# Mutating a nanobody against a corrinoid adenosyltransferase

The target is a corrinoid adenosyltransferase from Aerococcus: MAIYTRTGDQGMTRLYGGHSVSKASERVGTYGAIDQLNASVGYLAALVDPKYDQVQRQLLAIQQDLFDCGSDYATLDQERPYKVKTGLADKLEAWIDDYTEATPSIKKFVLPRGTQAASFCHMLRTQTRTLERQLVQFSQVSQDYNPQVLPYINRLSDYFFSLARALNHYDHYSEVPYKNSRDIFS

The starting nanobody, numbered sequentially along its chain, is: QVQLVESGGGSVQAGGSLRLSCAASGNISSIYAMGWFRQGPGKEREGVASIRSKGGRTYYTDSVKGRFTISQDNAKNTIYLQMNSLKPEDTAMYFCAGTTDPLVIFLDPEDYDYWGRGTQVTVSS

This is the structural model for those sequences.
């Protein structure tokens, strides 16, 4: 199979007399953002010490999930059953609970920094939130998408926050509170 | 080896209640989650309710929320499914399942390793 096909070289043209069929740019942009996040998770896995085996397995499972998310966004008119099902986010919630239990409680906002892996988790947290906004924007121009992807992406940003905290804790990095933070309640 | 034994199935009229039990035995110390799954006539097996062993957090498919309650008794290594306000659509063979895998998708039968034989629940109109 060729690495390139040249079919994307020209972009798509609007059709006369009806709905503007965008160049598929909004759908392609959404799929591309999911793909970009997946690649970033792969880089996080490379930064995380291999001894953190459970983290490594979670990140691999997330990459499989993100591939499914992208596949569902590439699926038009439900030509194939969607792969992302209701409840996929539940496992992320269980992992978040584990990391929260394993880390010291915080009463203030913490700065997004720490070890190399933890700092990159914070970058992924914000990238995931940007993807979430893009999914919402896509939902405003199309109904032909899997609505179960958004809950998963929403929870995934919380996962990266909790993982960042856990990695800092495991590696003995003292998190730095925001100087002007008021107490937060869990 | 983990062995799972269901009980409590039977026939009931619509609107009625049943309580299923699943006793786990064998090498159970590493069980991460347990759940109830069902297979109705001509349908694929589907998740109904699951419970995480540590902490007891519960997960439900939408069609049973508010009617079914999963619970656990860790001293007896048993989980329960209290089924209230039963409907004919709830008629199915109900299976208990367990997994040791912390990557489990809680309501996905493909992610569970240990299975009971099932117990029949029949809800007449």

All structures and effects described here are computed predictions, and none has been tested in the laboratory.

1. One would expect the V104A/D111S variant to bind more tightly than the starting design. Both mutations lie in CDR3: position 104 grazes target K91 before and after, and position 111 has no lasting contact. Elsewhere, binder K54 in CDR2 gains a salt bridge to target D98. Shedding a negative charge may suit this acidic surface, but neither mutation can be credited separately. This design becomes the baseline.

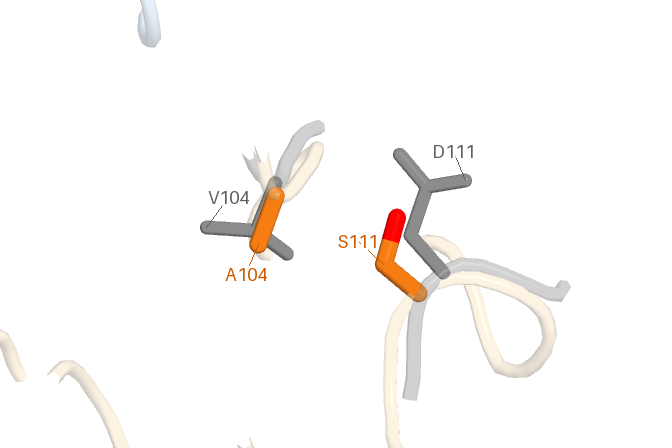
V104A and D111S, with no target residue near enough to draw; close-ups show old side chains in gray, new ones in orange and target residues in blue. Here and below, any dashes link polar atoms that lie close in one sampled model; the discussion ignores those that don't recur across predictions.

2. Predicted affinity following R57H and D101L falls sharply relative to the baseline. No reliable binding arrangement emerges. In the baseline, binder R57 in CDR2 forms salt bridges with target E93 and D97, while binder D101 in CDR3 pairs with the target's own R57. A mostly neutral histidine and a nonpolar leucine are probably poor substitutes for these charges, and both are discarded.

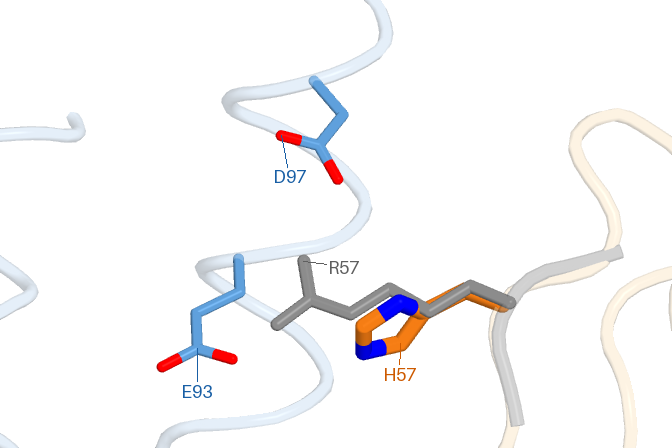
R57H overlaid on the baseline pose, with target E93 and D97.

3. I105V with F106R in CDR3 likely makes a far poorer binder than the baseline. The model cannot place it with confidence. Binder I105 originally rests against target L88, and F106 against D90 and A94. Valine only trims a side chain, whereas arginine replaces a flat nonpolar ring with a flexible charge, so F106R is the more plausible cause. The baseline stands.

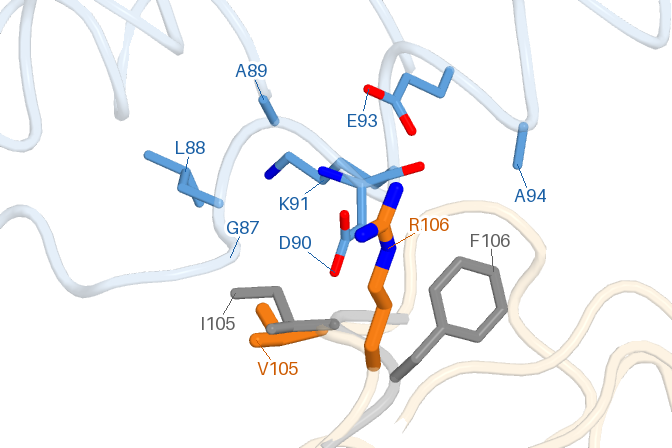
F106R and I105V overlaid on the baseline pose, with target L88, D90, K91 and A94.

4. The predicted effect of D101E and P102T in CDR3 is stronger binding. The longer glutamate keeps the salt bridge to target R57. Threonine preserves proline's backbone hydrogen bond to target W95 and turns simple packing against Q54 into a hydrogen bond. Its hydroxyl offers a reasonable explanation, although the mutations are not separated. Both enter the baseline.

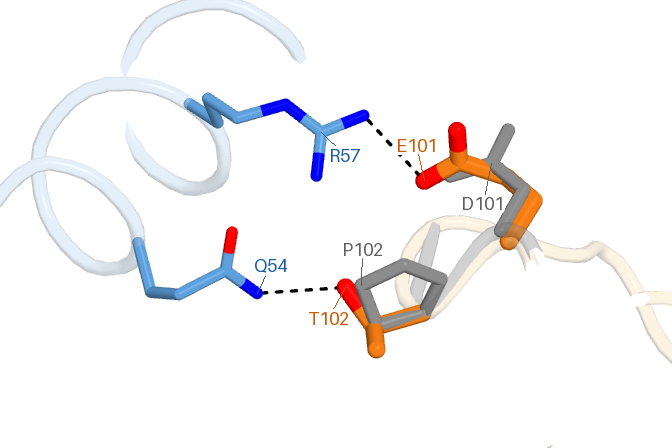
P102T and D101E, with target Q54 and R57.

5. One would expect the T102R/S111N variant to bind much more weakly than the baseline. Its position on the target becomes uncertain. Of these CDR3 residues, S111 has no stable partner, while T102 hydrogen-bonds to target Q54 and, through its backbone, to W95. A long, positive arginine may fit badly so near target R57. Neither mutation is kept.

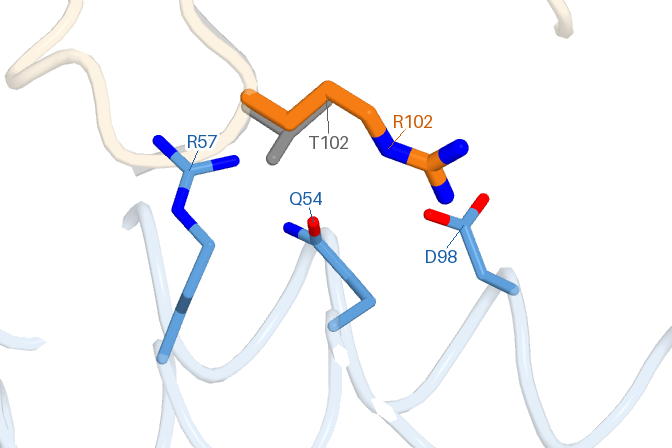
T102R, with target Q54, R57 and D98.

6. Following R57E and L103R, modelled affinity drops far below that of the baseline. No credible complex is found. The CDR2 mutation puts a negative charge where the binder pairs with target E93 and D97. The CDR3 mutation puts a positive one where leucine nestles against target R57, Q58 and W95. Either could introduce repulsion, and the design is set aside.

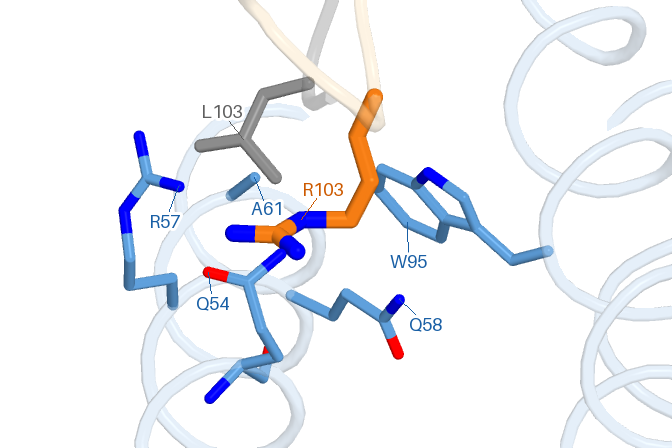
L103R overlaid on the baseline pose, with target R57, Q58 and W95.

7. Combining Y59F, A104T and F106I likely gives a much poorer binder than the baseline. The binding mode is left unresolved. Binder Y59 in CDR2, which lies against target D90, loses its hydroxyl. In CDR3, position 104 grows beside target K91, and position 106 loses the ring that covers D90 and A94. These modest changes may together spoil a close fit, and none is retained.

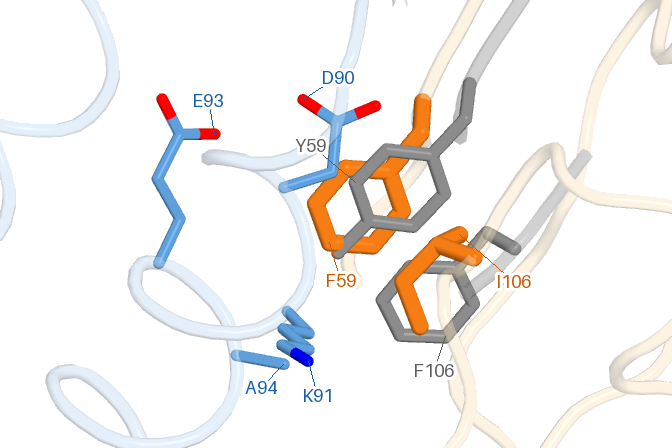
F106I and Y59F, with target D90, K91, E93 and A94.

8. The expected effect of R52L and L103Y is far weaker binding. The nanobody has no dependable placement. Leucine at CDR2 position 52 cannot reproduce arginine's salt bridge to target D98, and tyrosine at CDR3 position 103 may be too bulky for the space among target R57, Q58 and W95. The baseline is unchanged.

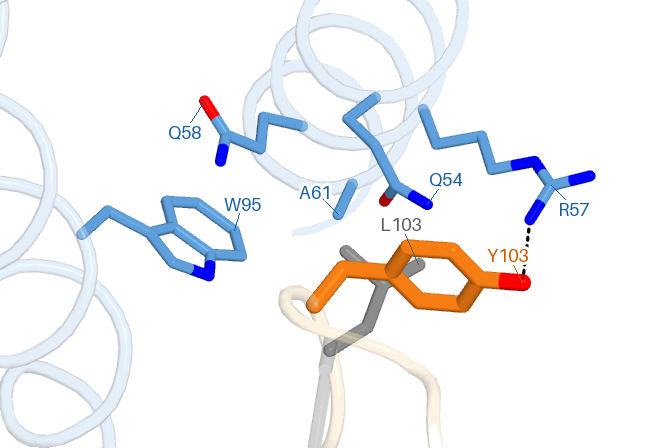
L103Y, with target Q54, R57, Q58 and W95.

9. One would expect the R57K/E101D/I105V variant to bind more tightly than the baseline. Lysine in CDR2 maintains the salt bridges to target E93 and D97, and the restored aspartate in CDR3 still pairs with target R57. Valine at 105 only brushes target L88 and K91, where isoleucine presses on L88. These contacts do not explain the gain, but valine is evidently tolerated here, which strengthens the suspicion of F106R in design 3. All three mutations join the baseline.

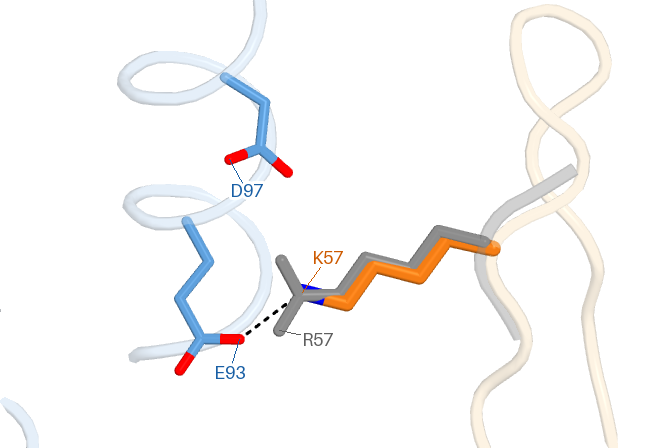
R57K, with target E93 and D97.

10. Computed affinity after Y32S, L103K and A104M decreases steeply from the baseline. No trustworthy pose is obtained. Serine removes a CDR1 ring that lightly touches target A94 and W95, and methionine adds bulk to CDR3 near target K91. Lysine at 103, like arginine earlier, brings a positive charge toward target R57 and may be the most disruptive change. All are dropped.

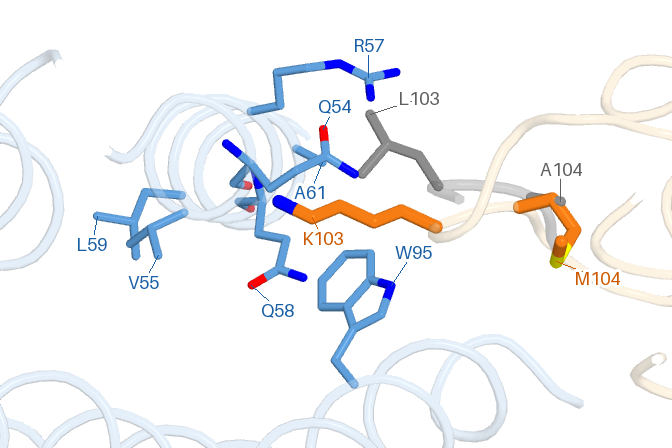
L103K and A104M overlaid on the baseline pose, with target R57, Q58 and W95.

11. T100N with T102R in CDR3 likely makes a poorer binder than the baseline. Position 100 has no persistent contact in either form. R102 keeps the backbone hydrogen bond to target W95 but merely leans on Q54, without threonine's hydrogen bond. The salt bridges from binder K54 to target D98 and from binder D101 to target R57 also disappear, suggesting a wider disturbance. The baseline is kept.

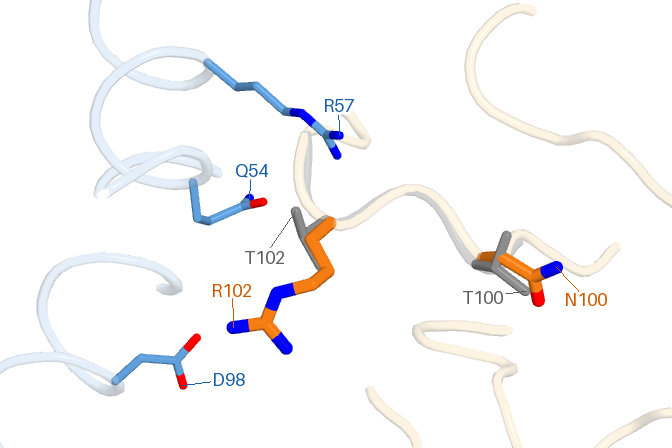
T102R and T100N, with target Q54, R57 and D98.

12. The computed effect of T102R and V105I in CDR3 is weaker binding. Isoleucine restores firm contact with target L88. Arginine holds the backbone bond to target W95 but again gives up the hydrogen bond to Q54, and binder K54 again loses target D98. Since these losses recur with a different accompanying mutation, T102R is their probable source. The design is not adopted.

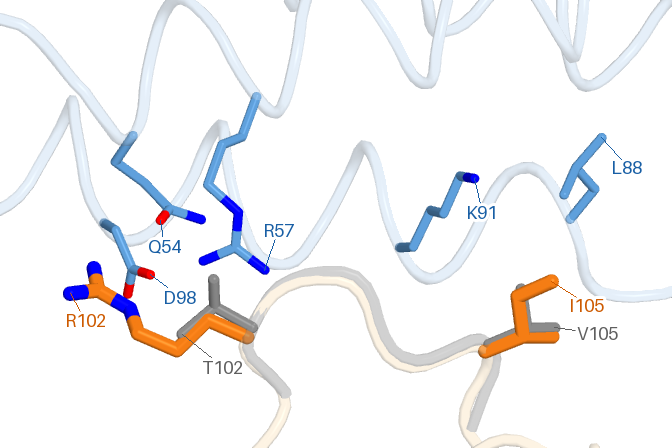
T102R and V105I, with target Q54, R57, L88, K91 and D98.

13. One would expect the A104V/V105T variant to bind far more weakly than the baseline. In CDR3, V104 still skims target K91, but T105 loses touch with L88 and K91, perhaps because a hydroxyl suits the leucine poorly. Binder Y32 gains a hydrogen bond to target D98, and R52 settles against A94. However, binder K54 and K57 lose their salt bridges to target D98 and D97 respectively, and L103 leaves Q58. Both mutations are discarded.

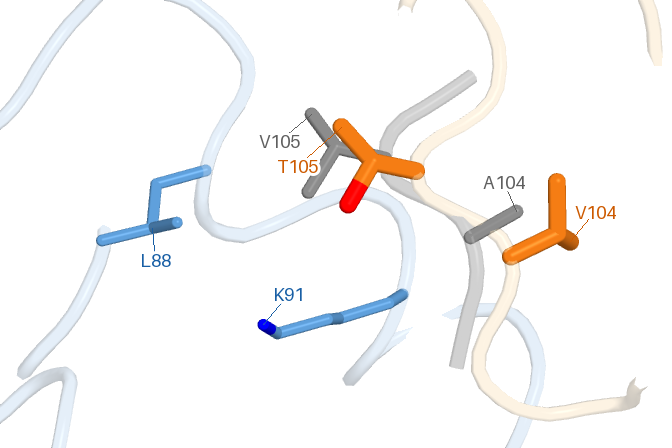
V105T and A104V, with target L88 and K91.

14. Following R52N and A104G, predicted affinity lies well below the baseline's. In CDR2, arginine hydrogen-bonds to the backbone of target A94 and pairs with D98, whereas the short, neutral asparagine only just reaches A94. Glycine keeps the faint contact with target K91, though it may loosen CDR3. Losing the arginine is the clearer explanation, and the baseline remains.

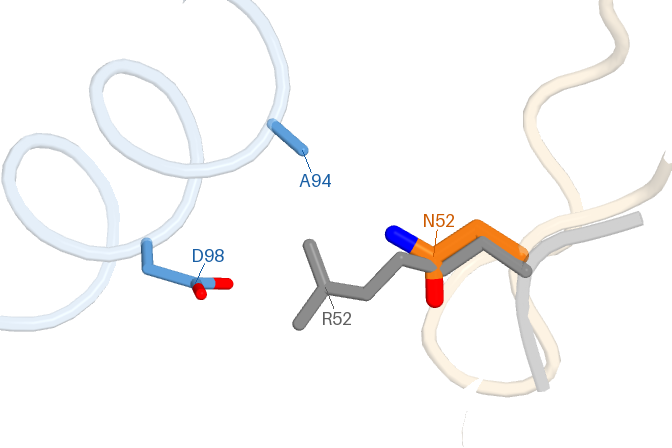
R52N, with target A94 and D98.

15. R52I with A104M likely yields a far poorer binder than the baseline. The model settles on no convincing complex. Isoleucine in CDR2 can supply neither the hydrogen bond to target A94 nor the charge for D98, while methionine may crowd CDR3 near target K91. Neither is carried forward.

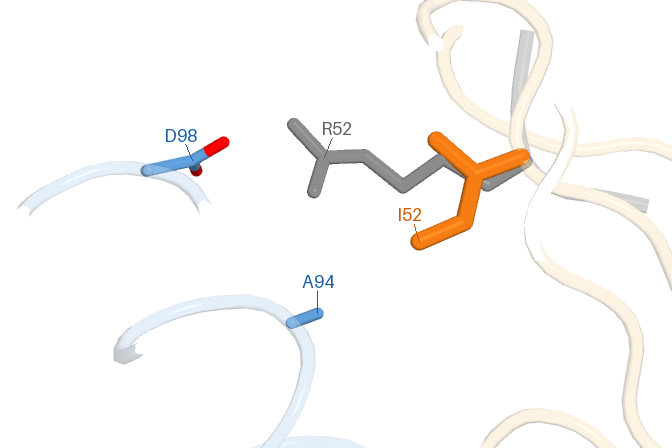
R52I, with target A94 and D98.

16. The predicted effect of L103Y, A104V and F106H is much weaker binding. The altered CDR3 leaves the pose in doubt. Tyrosine enlarges the side chain facing target R57, Q58 and W95, and histidine offers D90 and A94 a smaller, more polar ring. Valine at 104, beside target K91, is compatible with a bound pose in earlier designs, so the other two are more suspect. The baseline stands.

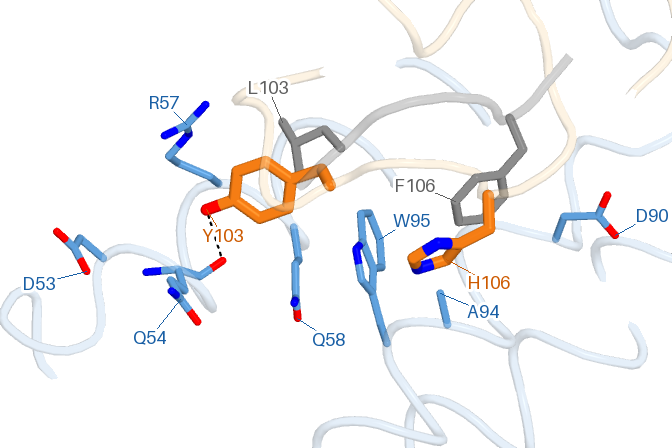
L103Y and F106H, with target R57, Q58, D90, A94 and W95.

17. One would expect the Y32D/Y59W variant to bind much less tightly than the baseline. Tryptophan in CDR2 extends its packing from target D90 to A94, and binder F106 gains contact with K91. Yet aspartate in CDR1 abandons the light contact with target A94 and W95, binder R52 loses its hydrogen bond to A94, and binder D101 parts from target R57. The larger ring or the added negative charge may shift the fit, and neither is kept.

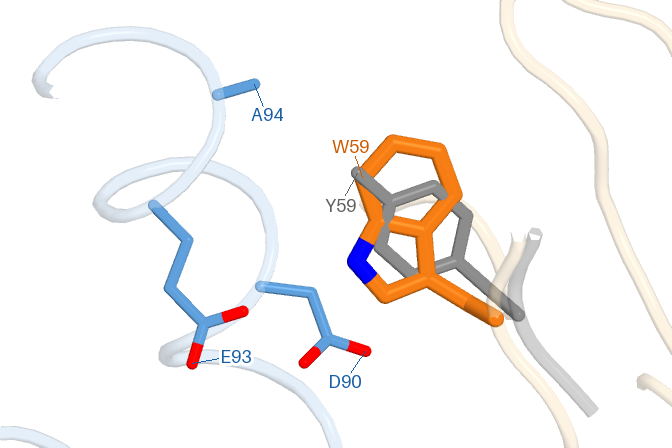
Y59W, with target D90, E93 and A94.

18. Modelled affinity following Y59K and D101G decreases greatly against the baseline. Lysine in CDR2 stays against target D90 and adds salt bridges to D90 and E93, but glycine in CDR3 forfeits the one to target R57. Binder L103 trades target R57 for A61, and binder R52 loses its hydrogen bond to A94. The new charge pairs apparently cannot offset these losses, so the baseline is retained.

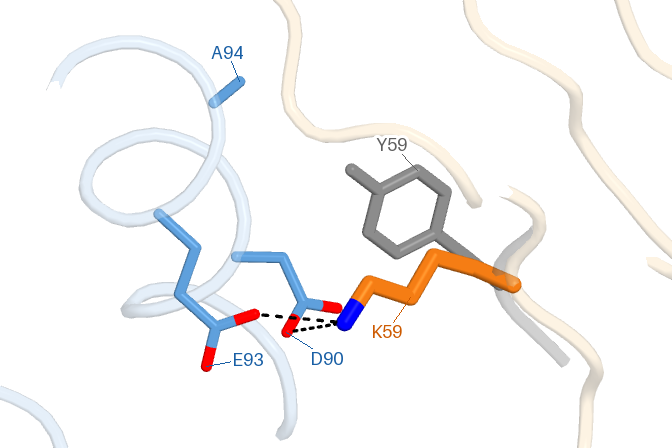
Y59K, with target D90, E93 and A94.

Design 9 is the best overall, with a confidently modelled interface and much stronger predicted binding than the starting nanobody. It carries R57K, P102T, V104A, I105V and D111S, while position 101 has returned to aspartate.

Its sequence is: QVQLVESGGGSVQAGGSLRLSCAASGNISSIYAMGWFRQGPGKEREGVASIRSKGGKTYYTDSVKGRFTISQDNAKNTIYLQMNSLKPEDTAMYFCAGTTDTLAVFLDPESYDYWGRGTQVTVSS

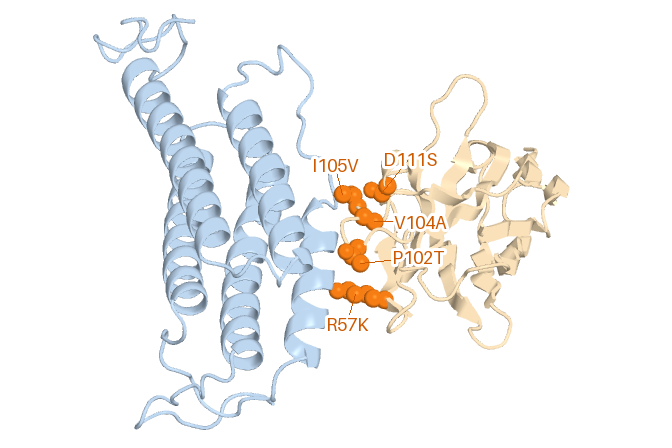
The final complex, with the target in pale blue, the binder in pale orange and side chains that differ from the start as orange spheres.

The predictions favor a binder that meets this helical site with positive charge from CDR2 and close packing from CDR3, although mutations made together leave individual contributions uncertain. In CDR2, they favor arginine at 52 for target A94 and D98, lysine at 54 for D98 and E101, lysine or arginine at 57 for E93 and D97, and tyrosine at 59 against D90.

In CDR3, they favor an acidic residue at 101 for target R57, threonine at 102 for Q54 and W95, leucine at 103 against R57, Q58 and W95, and phenylalanine at 106 over D90 and A94. Alanine at 104 and a branched nonpolar residue at 105 suit the neighboring contacts.

The predictions disfavor designs that remove the charge at binder positions 52, 57 or 101, place arginine at 102, put a charged or aromatic residue at 103, or replace F106. New contacts appear to be of little value when established hydrogen bonds and salt bridges are lost with them.